The target is a DUF3253 domain-containing protein from Alphaproteobacteria.

Target sequence: MSKASYVKRVVMTHDTEETEEPVIDPIAQSILDTLADGSALTVEQMAKVIGEQRKKPKDGPQLWRKYMQAVKQQAMHLGKTGKIEIVHKGVVVDPDNFKGRVHLHLKK

Starting nanobody, numbered sequentially along the chain: QVQLQESGGGLVQAGGSLRLSCAASGNISSIFHMGWYRQAPGKEREFVAGITSLFTNYADSVKGRFTISRDNAKNTVYLQMNSLKPEDTAVYYCAAKNLRARGLYWGQGTQVTVSS

Predicted starting complex, target first:
Amino acid sequence: MSKASYVKRVVMTHDTEETEEPVIDPIAQSILDTLADGSALTVEQMAKVIGEQRKKPKDGPQLWRKYMQAVKQQAMHLGKTGKIEIVHKGVVVDPDNFKGRVHLHLKK
Amino acid sequence: QVQLQESGGGLVQAGGSLRLSCAASGNISSIFHMGWYRQAPGKEREFVAGITSLFTNYADSVKGRFTISRDNAKNTVYLQMNSLKPEDTAVYYCAAKNLRARGLYWGQGTQVTVSS
């Protein structure tokens, strides 16, 4: 397992001046990890993946709905920082202003 | 730890059809996503189609022509490829990954050749 997968919280408690590693939001990281195979997913599909990643035995089948807004917010951020493209009907759209069904994929 | 066996590749005329199969075995209880990827000579491997218990998804280049499906009793995923074009010529790989999208498992690949 790479060091990145388990140092994320321990390293960031701190007291040092080595600061250039930005802490990425866990949902944003899940979006990037899921898209790494080159696939494209809708916001709803991504929310379903993330819901399953976070599902606990008591959660129902609709848990993914709770993540829809968080996924949208993180997709906007990733689009603005050049990590992904947000695509509507085959056209890359403004990450700050999109409507309807869009697909998310890694920016090449 | 997970073994994937593809079958169903071959040579076909443009406009024809093939059905690929991928049987999964081993420690498969952790697998969330199964899918098909392809690599033509001199090109990077690209995603073709994927299936989870929650949805299917397709590369734009194959939408409407390819259909992914899964038989959970046999732990087997299928790719029905219709209206084949010479551009679909590639080695097709089955892949599987767990829910955290880490540790992709790959089959050995099956050649699909579409002649014009």

Every structure and binding effect here is computed, not measured.

## Step 1: Positions 55, 56 and 102

We begin with p.Phe55Met, p.Thr56Ser and p.Arg102Asn in the nanobody, and predicted binding is greatly reduced. In the starting design, Phe55 in CDR2 rests against target Leu41, Gln45 and Val49, Thr56 grazes that same glutamine, and Arg102 in CDR3 forms a salt bridge with target Asp33. The variant cannot be placed reliably, perhaps because it gives up a ring and a charge at once. The start remains the running best.

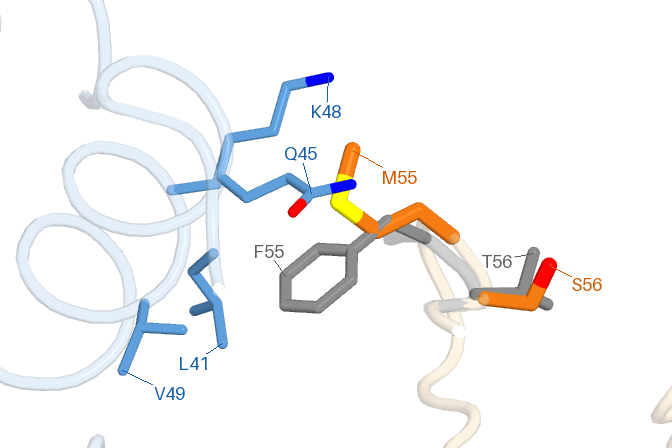
Mutations p.Phe55Met and p.Thr56Ser are laid onto the earlier pose, with old side chains gray, new ones orange, and target Leu41, Gln45, Lys48 and Val49 blue. The close-ups each come from a single predicted structure, whose polar contacts are dashed; a bond that most other predictions lack is treated as absent in the text.

## Step 2: Positions 55, 56 and 101

With p.Phe55Tyr, p.Thr56Asn and p.Ala101His, the design ranks far lower. Both new CDR2 residues keep the old contacts, but His101 loses alanine's packing against target Asp33. Nearby, binder Leu99 and Arg100 lose their hydrogen bonds to target Gln53, so the bulkier histidine may be unsettling CDR3.

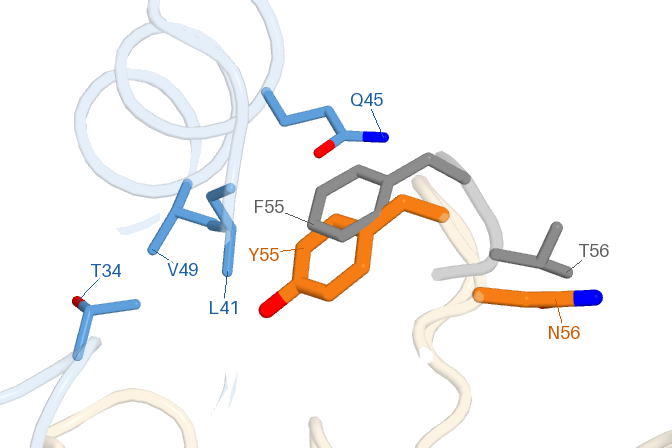
Here are p.Phe55Tyr and p.Thr56Asn with target Thr34, Leu41, Gln45 and Val49.

## Step 3: Positions 56 and 102

The pair p.Thr56Val and p.Arg102Lys is predicted to be harmless, ranking about level with the running best, which we keep. Valine brushes target Gln45 just as threonine does. Lysine only skims target Asp33, which suggests that arginine's full salt bridge is dispensable here, at least while a positive charge stays nearby.

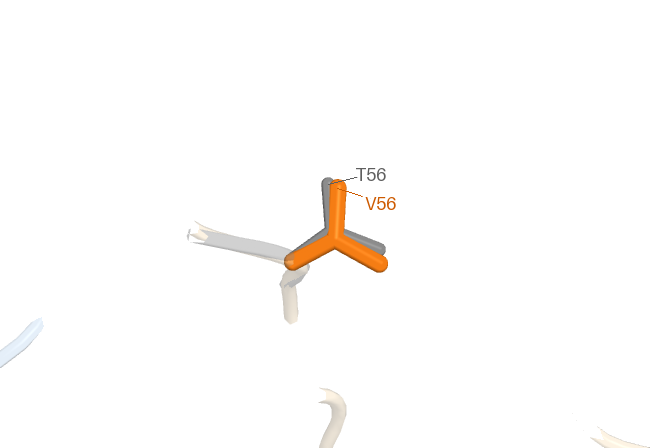
Mutation p.Thr56Val appears with no target residue close enough to draw.

## Step 4: Positions 54 and 57

Next come p.Leu54Asp and p.Asn57Gln, and predicted binding is reduced. Leu54 lies against target Lys48 and Glu52, whereas aspartate hydrogen-bonds to target Gln45 and pairs with target Arg101. Gln57 keeps asparagine's bond to the target backbone at Ala40 and adds one at Gly38. But the pose shifts, and binder Phe55 comes away from target Gln45 and Val49. The new polar contacts apparently do not repay the lost packing.

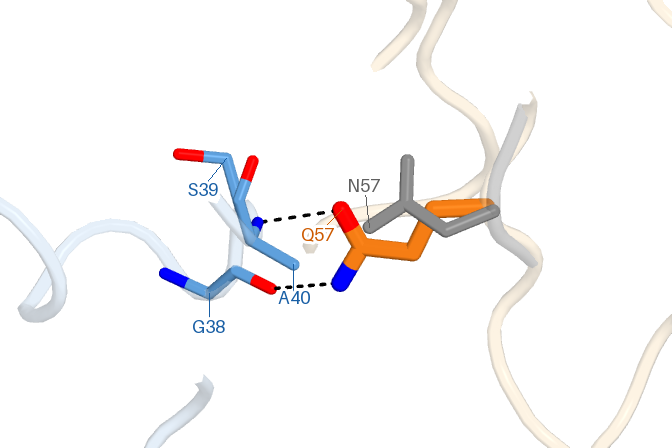
We see p.Asn57Gln by target Gly38, Ser39 and Ala40, with the old binder laid onto the new pose.

## Step 5: Positions 54 and 99

Together, p.Leu54Thr and p.Leu99Ile are predicted to destabilize the complex severely. The shorter threonine hardly reaches target Lys48 and Glu52. Ile99 still meets target Glu52 and Gln53, but loses leucine's backbone hydrogen bond to the latter. Other links go too, including the salt bridge from binder Lys97 to target Asp37. Both replacements branch close to the backbone, which may fit these loops poorly.

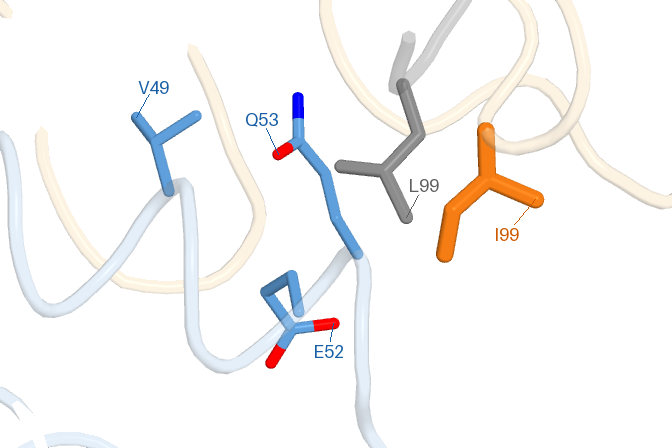
Mutation p.Leu99Ile sits beside target Val49, Glu52 and Gln53.

## Step 6: Positions 32, 54 and 100

Now we try p.Phe32Leu, p.Leu54Ile and p.Arg100Lys, which rank far lower. In the running best, all three positions face one target helix: Phe32 grazes its Val49 and Glu52, Leu54 covers its Lys48 and Glu52, and Arg100 bonds to the backbone of its Gln53. The swaps look conservative, yet no dependable pose emerges to tell us which one matters.

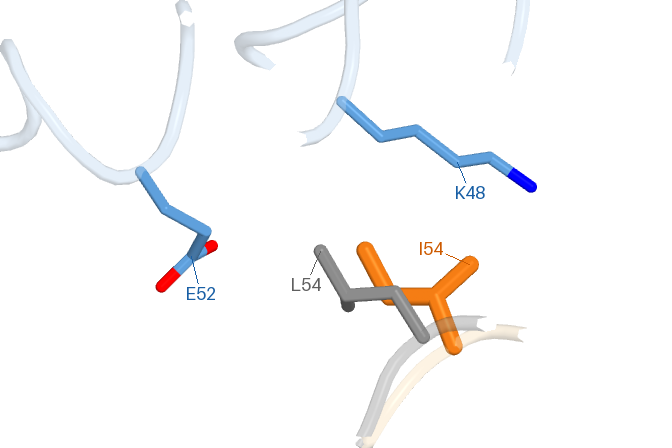
Overlaid on the earlier pose, p.Leu54Ile faces target Lys48 and Glu52.

## Step 7: Positions 55 and 57

The mutations p.Phe55His and p.Asn57Phe are predicted to be very harmful. The binding geometry becomes uncertain, so we can only infer why. Histidine brings a more polar ring to target Leu41 and Val49, while phenylalanine's side chain cannot replace the hydrogen bond from Asn57 to target Ala40.

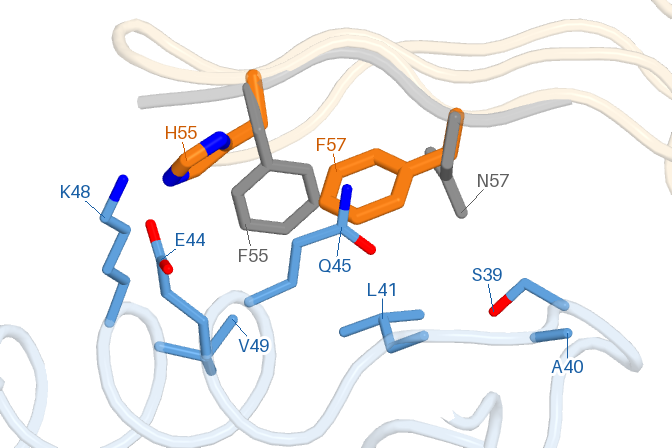
The earlier pose carries p.Phe55His and p.Asn57Phe near target Ser39, Ala40, Leu41, Gln45 and Val49.

## Step 8: Positions 55 and 99

After p.Phe55Leu and p.Leu99Val, predicted binding is sharply reduced. Both side chains stay hydrophobic but shrink, one over target Leu41 and Val49, the other over target Glu52 and Gln53. No convincing complex results, suggesting that size and shape matter as well as greasiness.

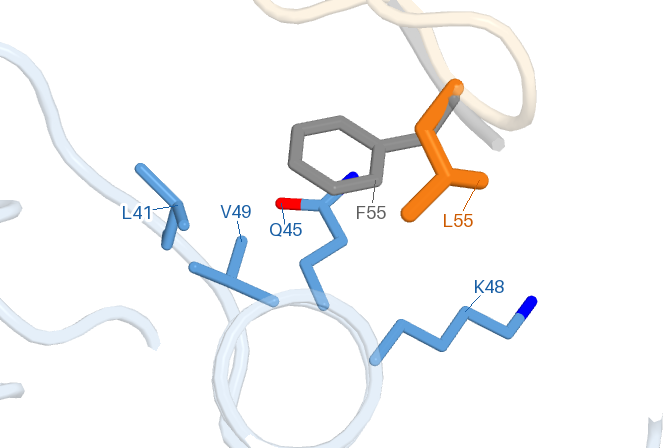
Target Leu41, Gln45, Lys48 and Val49 surround p.Phe55Leu, placed on the earlier pose.

## Step 9: Positions 53 and 100

The pair p.Ser53Arg and p.Arg100His is predicted to be helpful and gives a new running best. Ser53 has no lasting partner, but the long, positive arginine reaches target Glu52 to form a salt bridge. His100 leans against target Gln53, replacing a hydrogen bond to that residue's backbone. The added charge pair is a plausible cause, though we cannot separate the two mutations.

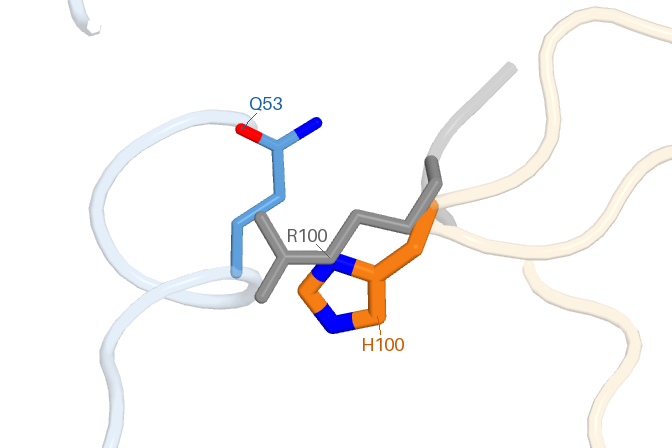
Mutation p.Arg100His is shown with target Gln53.

## Step 10: Positions 33 and 98

We add p.His33Lys and p.Asn98Gly, and predicted binding is improved, so both carry forward. In CDR1, His33 only brushes target Asp37, while lysine forms a salt bridge with it and a hydrogen bond to target Ser39. Binder Arg53 also settles against target Glu52. Position 98 has no steady contact before or after, so any contribution from glycine probably comes through loop shape.

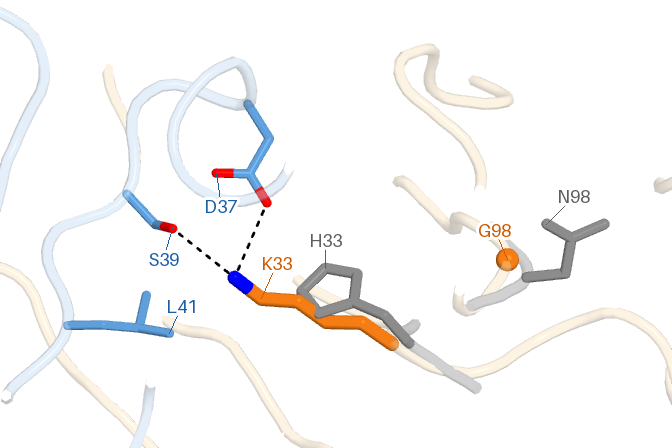
Here p.His33Lys and p.Asn98Gly appear with target Asp37, Ser39 and Leu41.

## Step 11: Positions 33, 57 and 103

The trio p.Lys33Arg, p.Asn57Asp and p.Gly103Tyr is predicted to stabilize the complex and joins the running best. Arginine keeps lysine's links to target Asp37 and Ser39. Asp57 trades the bond to target Ala40 for packing against target Leu41, and Tyr103, like glycine, finds no steady partner. Elsewhere, binder Lys97 gains a hydrogen bond to the backbone of target Thr34, and binder Arg102 meets target Ala36. CDR3 may be better seated, but no single mutation can take the credit.

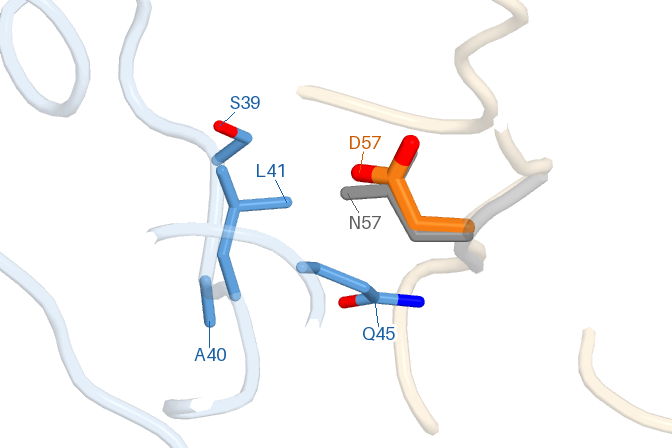
We see p.Asn57Asp among target Ser39, Ala40, Leu41 and Gln45.

## Step 12: Positions 33, 101 and 102

With p.Arg33Tyr, p.Ala101Ser and p.Arg102Tyr, the design ranks far below the running best. Ala101 has little contact to lose by now, but the two arginines pair with target Asp37 and Asp33, respectively. Neutral tyrosines cannot supply those salt bridges, which may be why no trustworthy pose is found.

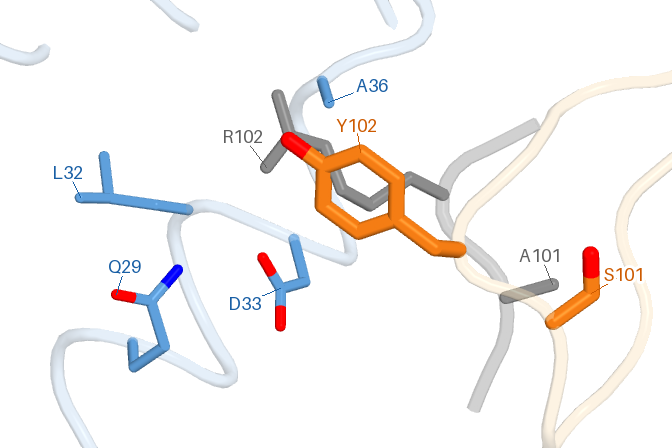
Mutations p.Arg102Tyr and p.Ala101Ser are drawn with target Gln29, Leu32, Asp33 and Ala36.

## Step 13: Positions 54, 57 and 102

Combining p.Leu54Gly, p.Asp57Ile and p.Arg102Lys is predicted to be harmful. Glycine gives up leucine's contacts with target Lys48 and Glu52, while isoleucine stays against target Leu41. Lysine touches target Asp33, but loses the salt bridge and the contact with target Ala36. Since that lysine is tolerated in step 3, suspicion leans toward the missing leucine, although the surrounding design differs.

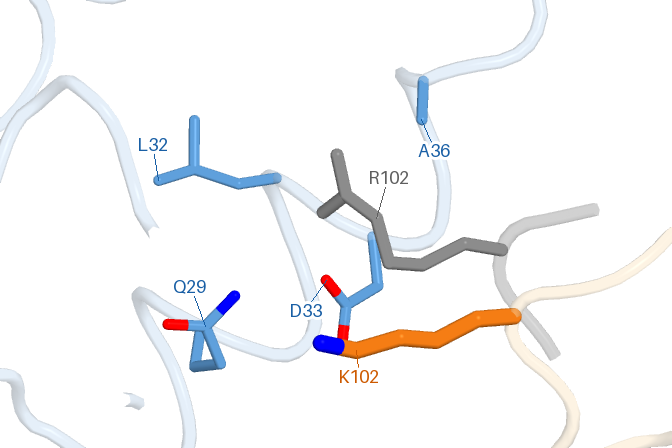
Target Gln29, Leu32, Asp33 and Ala36 frame p.Arg102Lys.

## Step 14: Positions 55 and 102

When we make p.Phe55Ala and p.Arg102Val, predicted binding is greatly reduced. Alanine removes a ring that now spans target Leu41, Gln45, Lys48 and Val49, and valine removes the charge facing target Asp33. As in step 1, the nanobody has no clear placement, plausibly because two separate footholds weaken together.

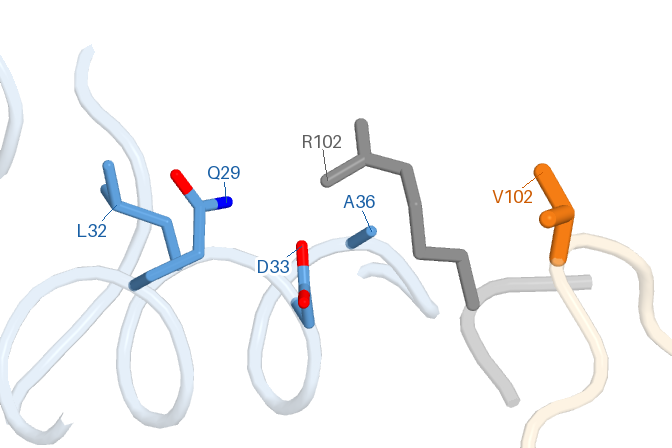
Mutation p.Arg102Val is superimposed on the earlier pose by target Gln29, Leu32, Asp33 and Ala36.

## Step 15: Positions 99 and 104

The mutations p.Leu99Phe and p.Leu104Ile are predicted to destabilize the complex strongly. Phe99 keeps target Glu52 but loses both the packing and the backbone hydrogen bond with target Gln53. Ile104 loses leucine's contact with target Asp37. Binder Arg53 also ends up near target Lys55, a like charge. Reshaping these CDR3 side chains seems to disturb the wider interface.

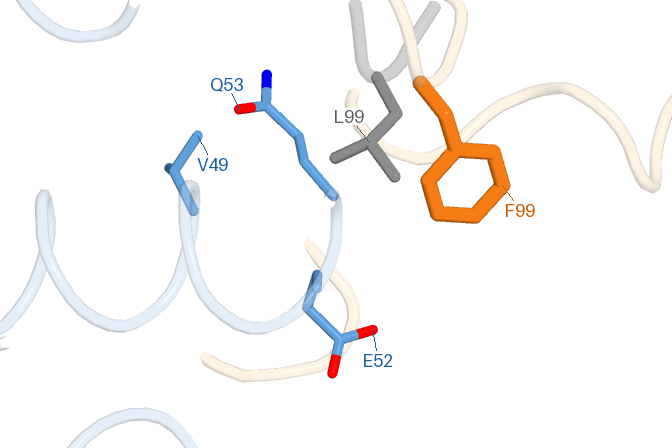
Here is p.Leu99Phe with target Val49, Glu52 and Gln53.

## Step 16: Positions 33, 57 and 102

Next, p.Arg33Pro, p.Asp57Thr and p.Arg102Gln rank far lower. Without a reliable pose, we cannot say whether threonine keeps the contact with target Leu41. As in step 12, though, the arginines facing target Asp37 and Asp33 both disappear, a likely cost, and proline may also strain the binder's backbone.

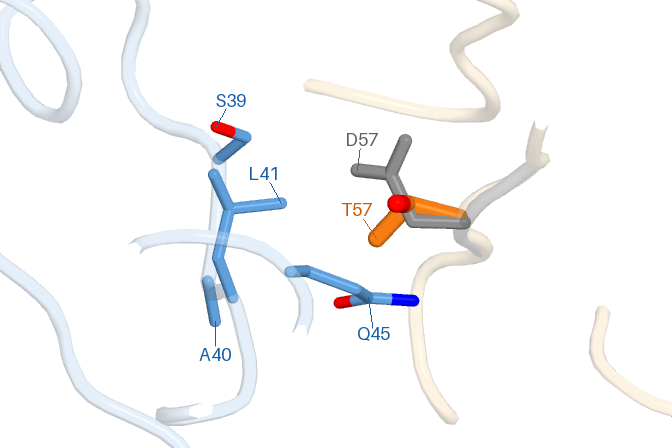
On the earlier pose, p.Asp57Thr lies near target Ser39, Ala40, Leu41 and Gln45.

## Step 17: Positions 55 and 104

Pairing p.Phe55His with p.Leu104Tyr is predicted to be very harmful. Histidine may cover target Leu41 and Val49 less well than phenylalanine, and tyrosine may be too bulky for leucine's place against target Asp37. The modelled complex is too uncertain to confirm either idea.

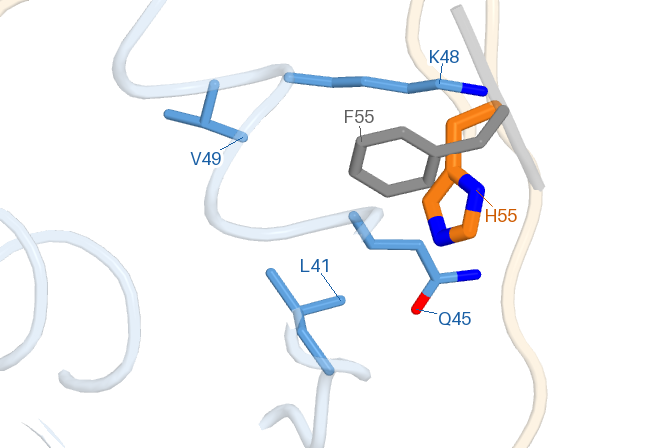
Mutation p.Phe55His is set into the earlier pose beside target Leu41, Gln45, Lys48 and Val49.

## Step 18: Positions 55 and 97

With p.Phe55Met and p.Lys97Arg, predicted binding is reduced. Methionine reaches the same target residues as phenylalanine. Arg97, however, leaves lysine's salt bridge with target Asp37 for contacts with target Asp33 and Thr34, and binder Arg53 loses its bridge to target Glu52. Those lost pairs may explain the drop. Notice that keeping a charge does not guarantee keeping its partner.

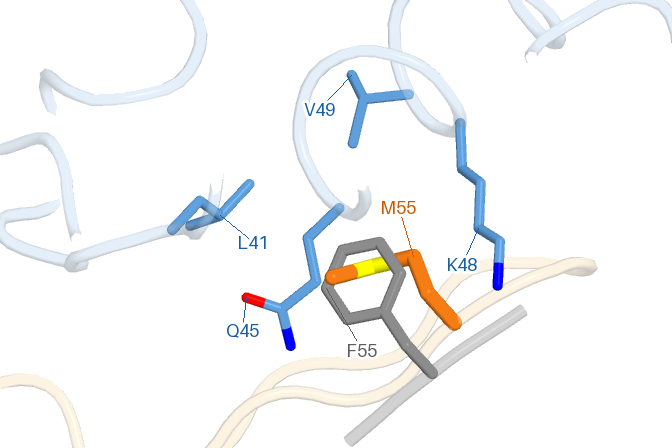
We see p.Phe55Met against target Leu41, Gln45, Lys48 and Val49.

## Step 19: Positions 54 and 55

The design with p.Leu54Lys and p.Phe55Thr ranks far lower. It has no well-defined pose, but the old contacts suggest why. Lysine would put a positive charge beside target Lys48, and the small, polar threonine would leave much of target Leu41 and Val49 uncovered.

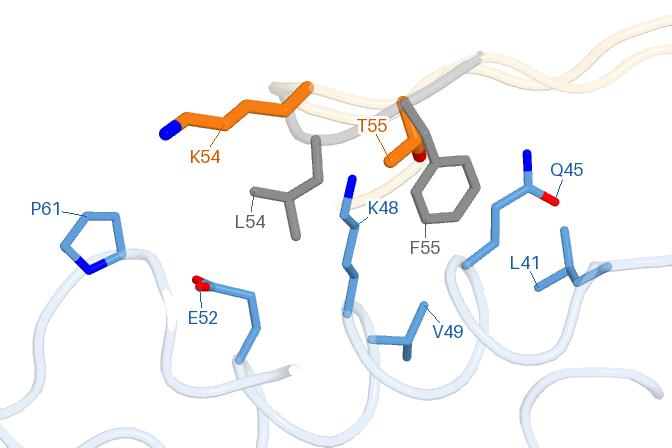
Mutations p.Phe55Thr and p.Leu54Lys are laid onto the earlier pose near target Leu41, Gln45, Lys48, Val49 and Glu52.

## The overall picture

The overall best is the design from step 11, which ranks far higher than the start and has a confidently predicted interface. Relative to the start, it carries p.His33Arg, p.Ser53Arg, p.Asn57Asp, p.Asn98Gly, p.Arg100His and p.Gly103Tyr.

Final sequence: QVQLQESGGGLVQAGGSLRLSCAASGNISSIFRMGWYRQAPGKEREFVAGITRLFTDYADSVKGRFTISRDNAKNTVYLQMNSLKPEDTAVYYCAAKGLHARYLYWGQGTQVTVSS

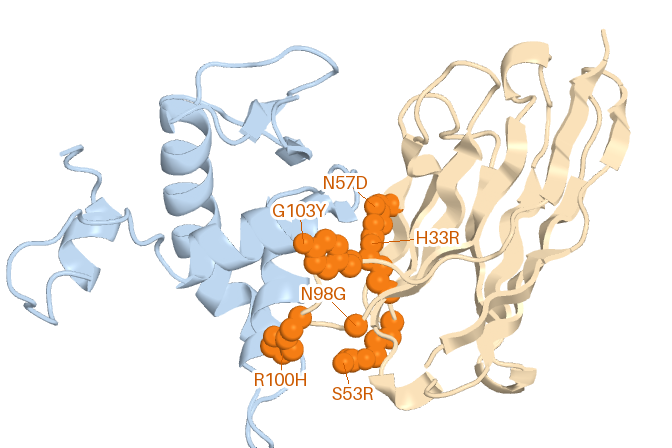
The whole final complex shows the target in pale blue and the binder in pale orange, with side chains that differ from the start as orange spheres.

So what does this target want? First, the predictions favor positive side chains facing its acidic residues. Binder Arg33 and Lys97 pair with target Asp37, binder Arg53 with target Glu52, and binder Arg102 with target Asp33. Lysine also serves at binder position 33, and is tolerated at 102 in the starting design.

Second, they favor hydrophobic side chains of particular shapes. Binder Phe55 covers target Leu41, Gln45, Lys48 and Val49. Binder Leu54 and Leu99 lie along the target helix from Lys48 to Gln53, while binder Leu104 and framework Tyr37 and Phe47 line the target from Asp37 to Ser39. Binder positions 56, 57 and 100 appear more open to change.

Because mutations always come in groups here, advice on any one position is an inference. Still, the predictions argue against replacing binder Phe55, swapping the leucines at 54, 99 or 104 even for close relatives, removing the positive charges at 33 and 102 together, or gaining polar contacts at the expense of established packing.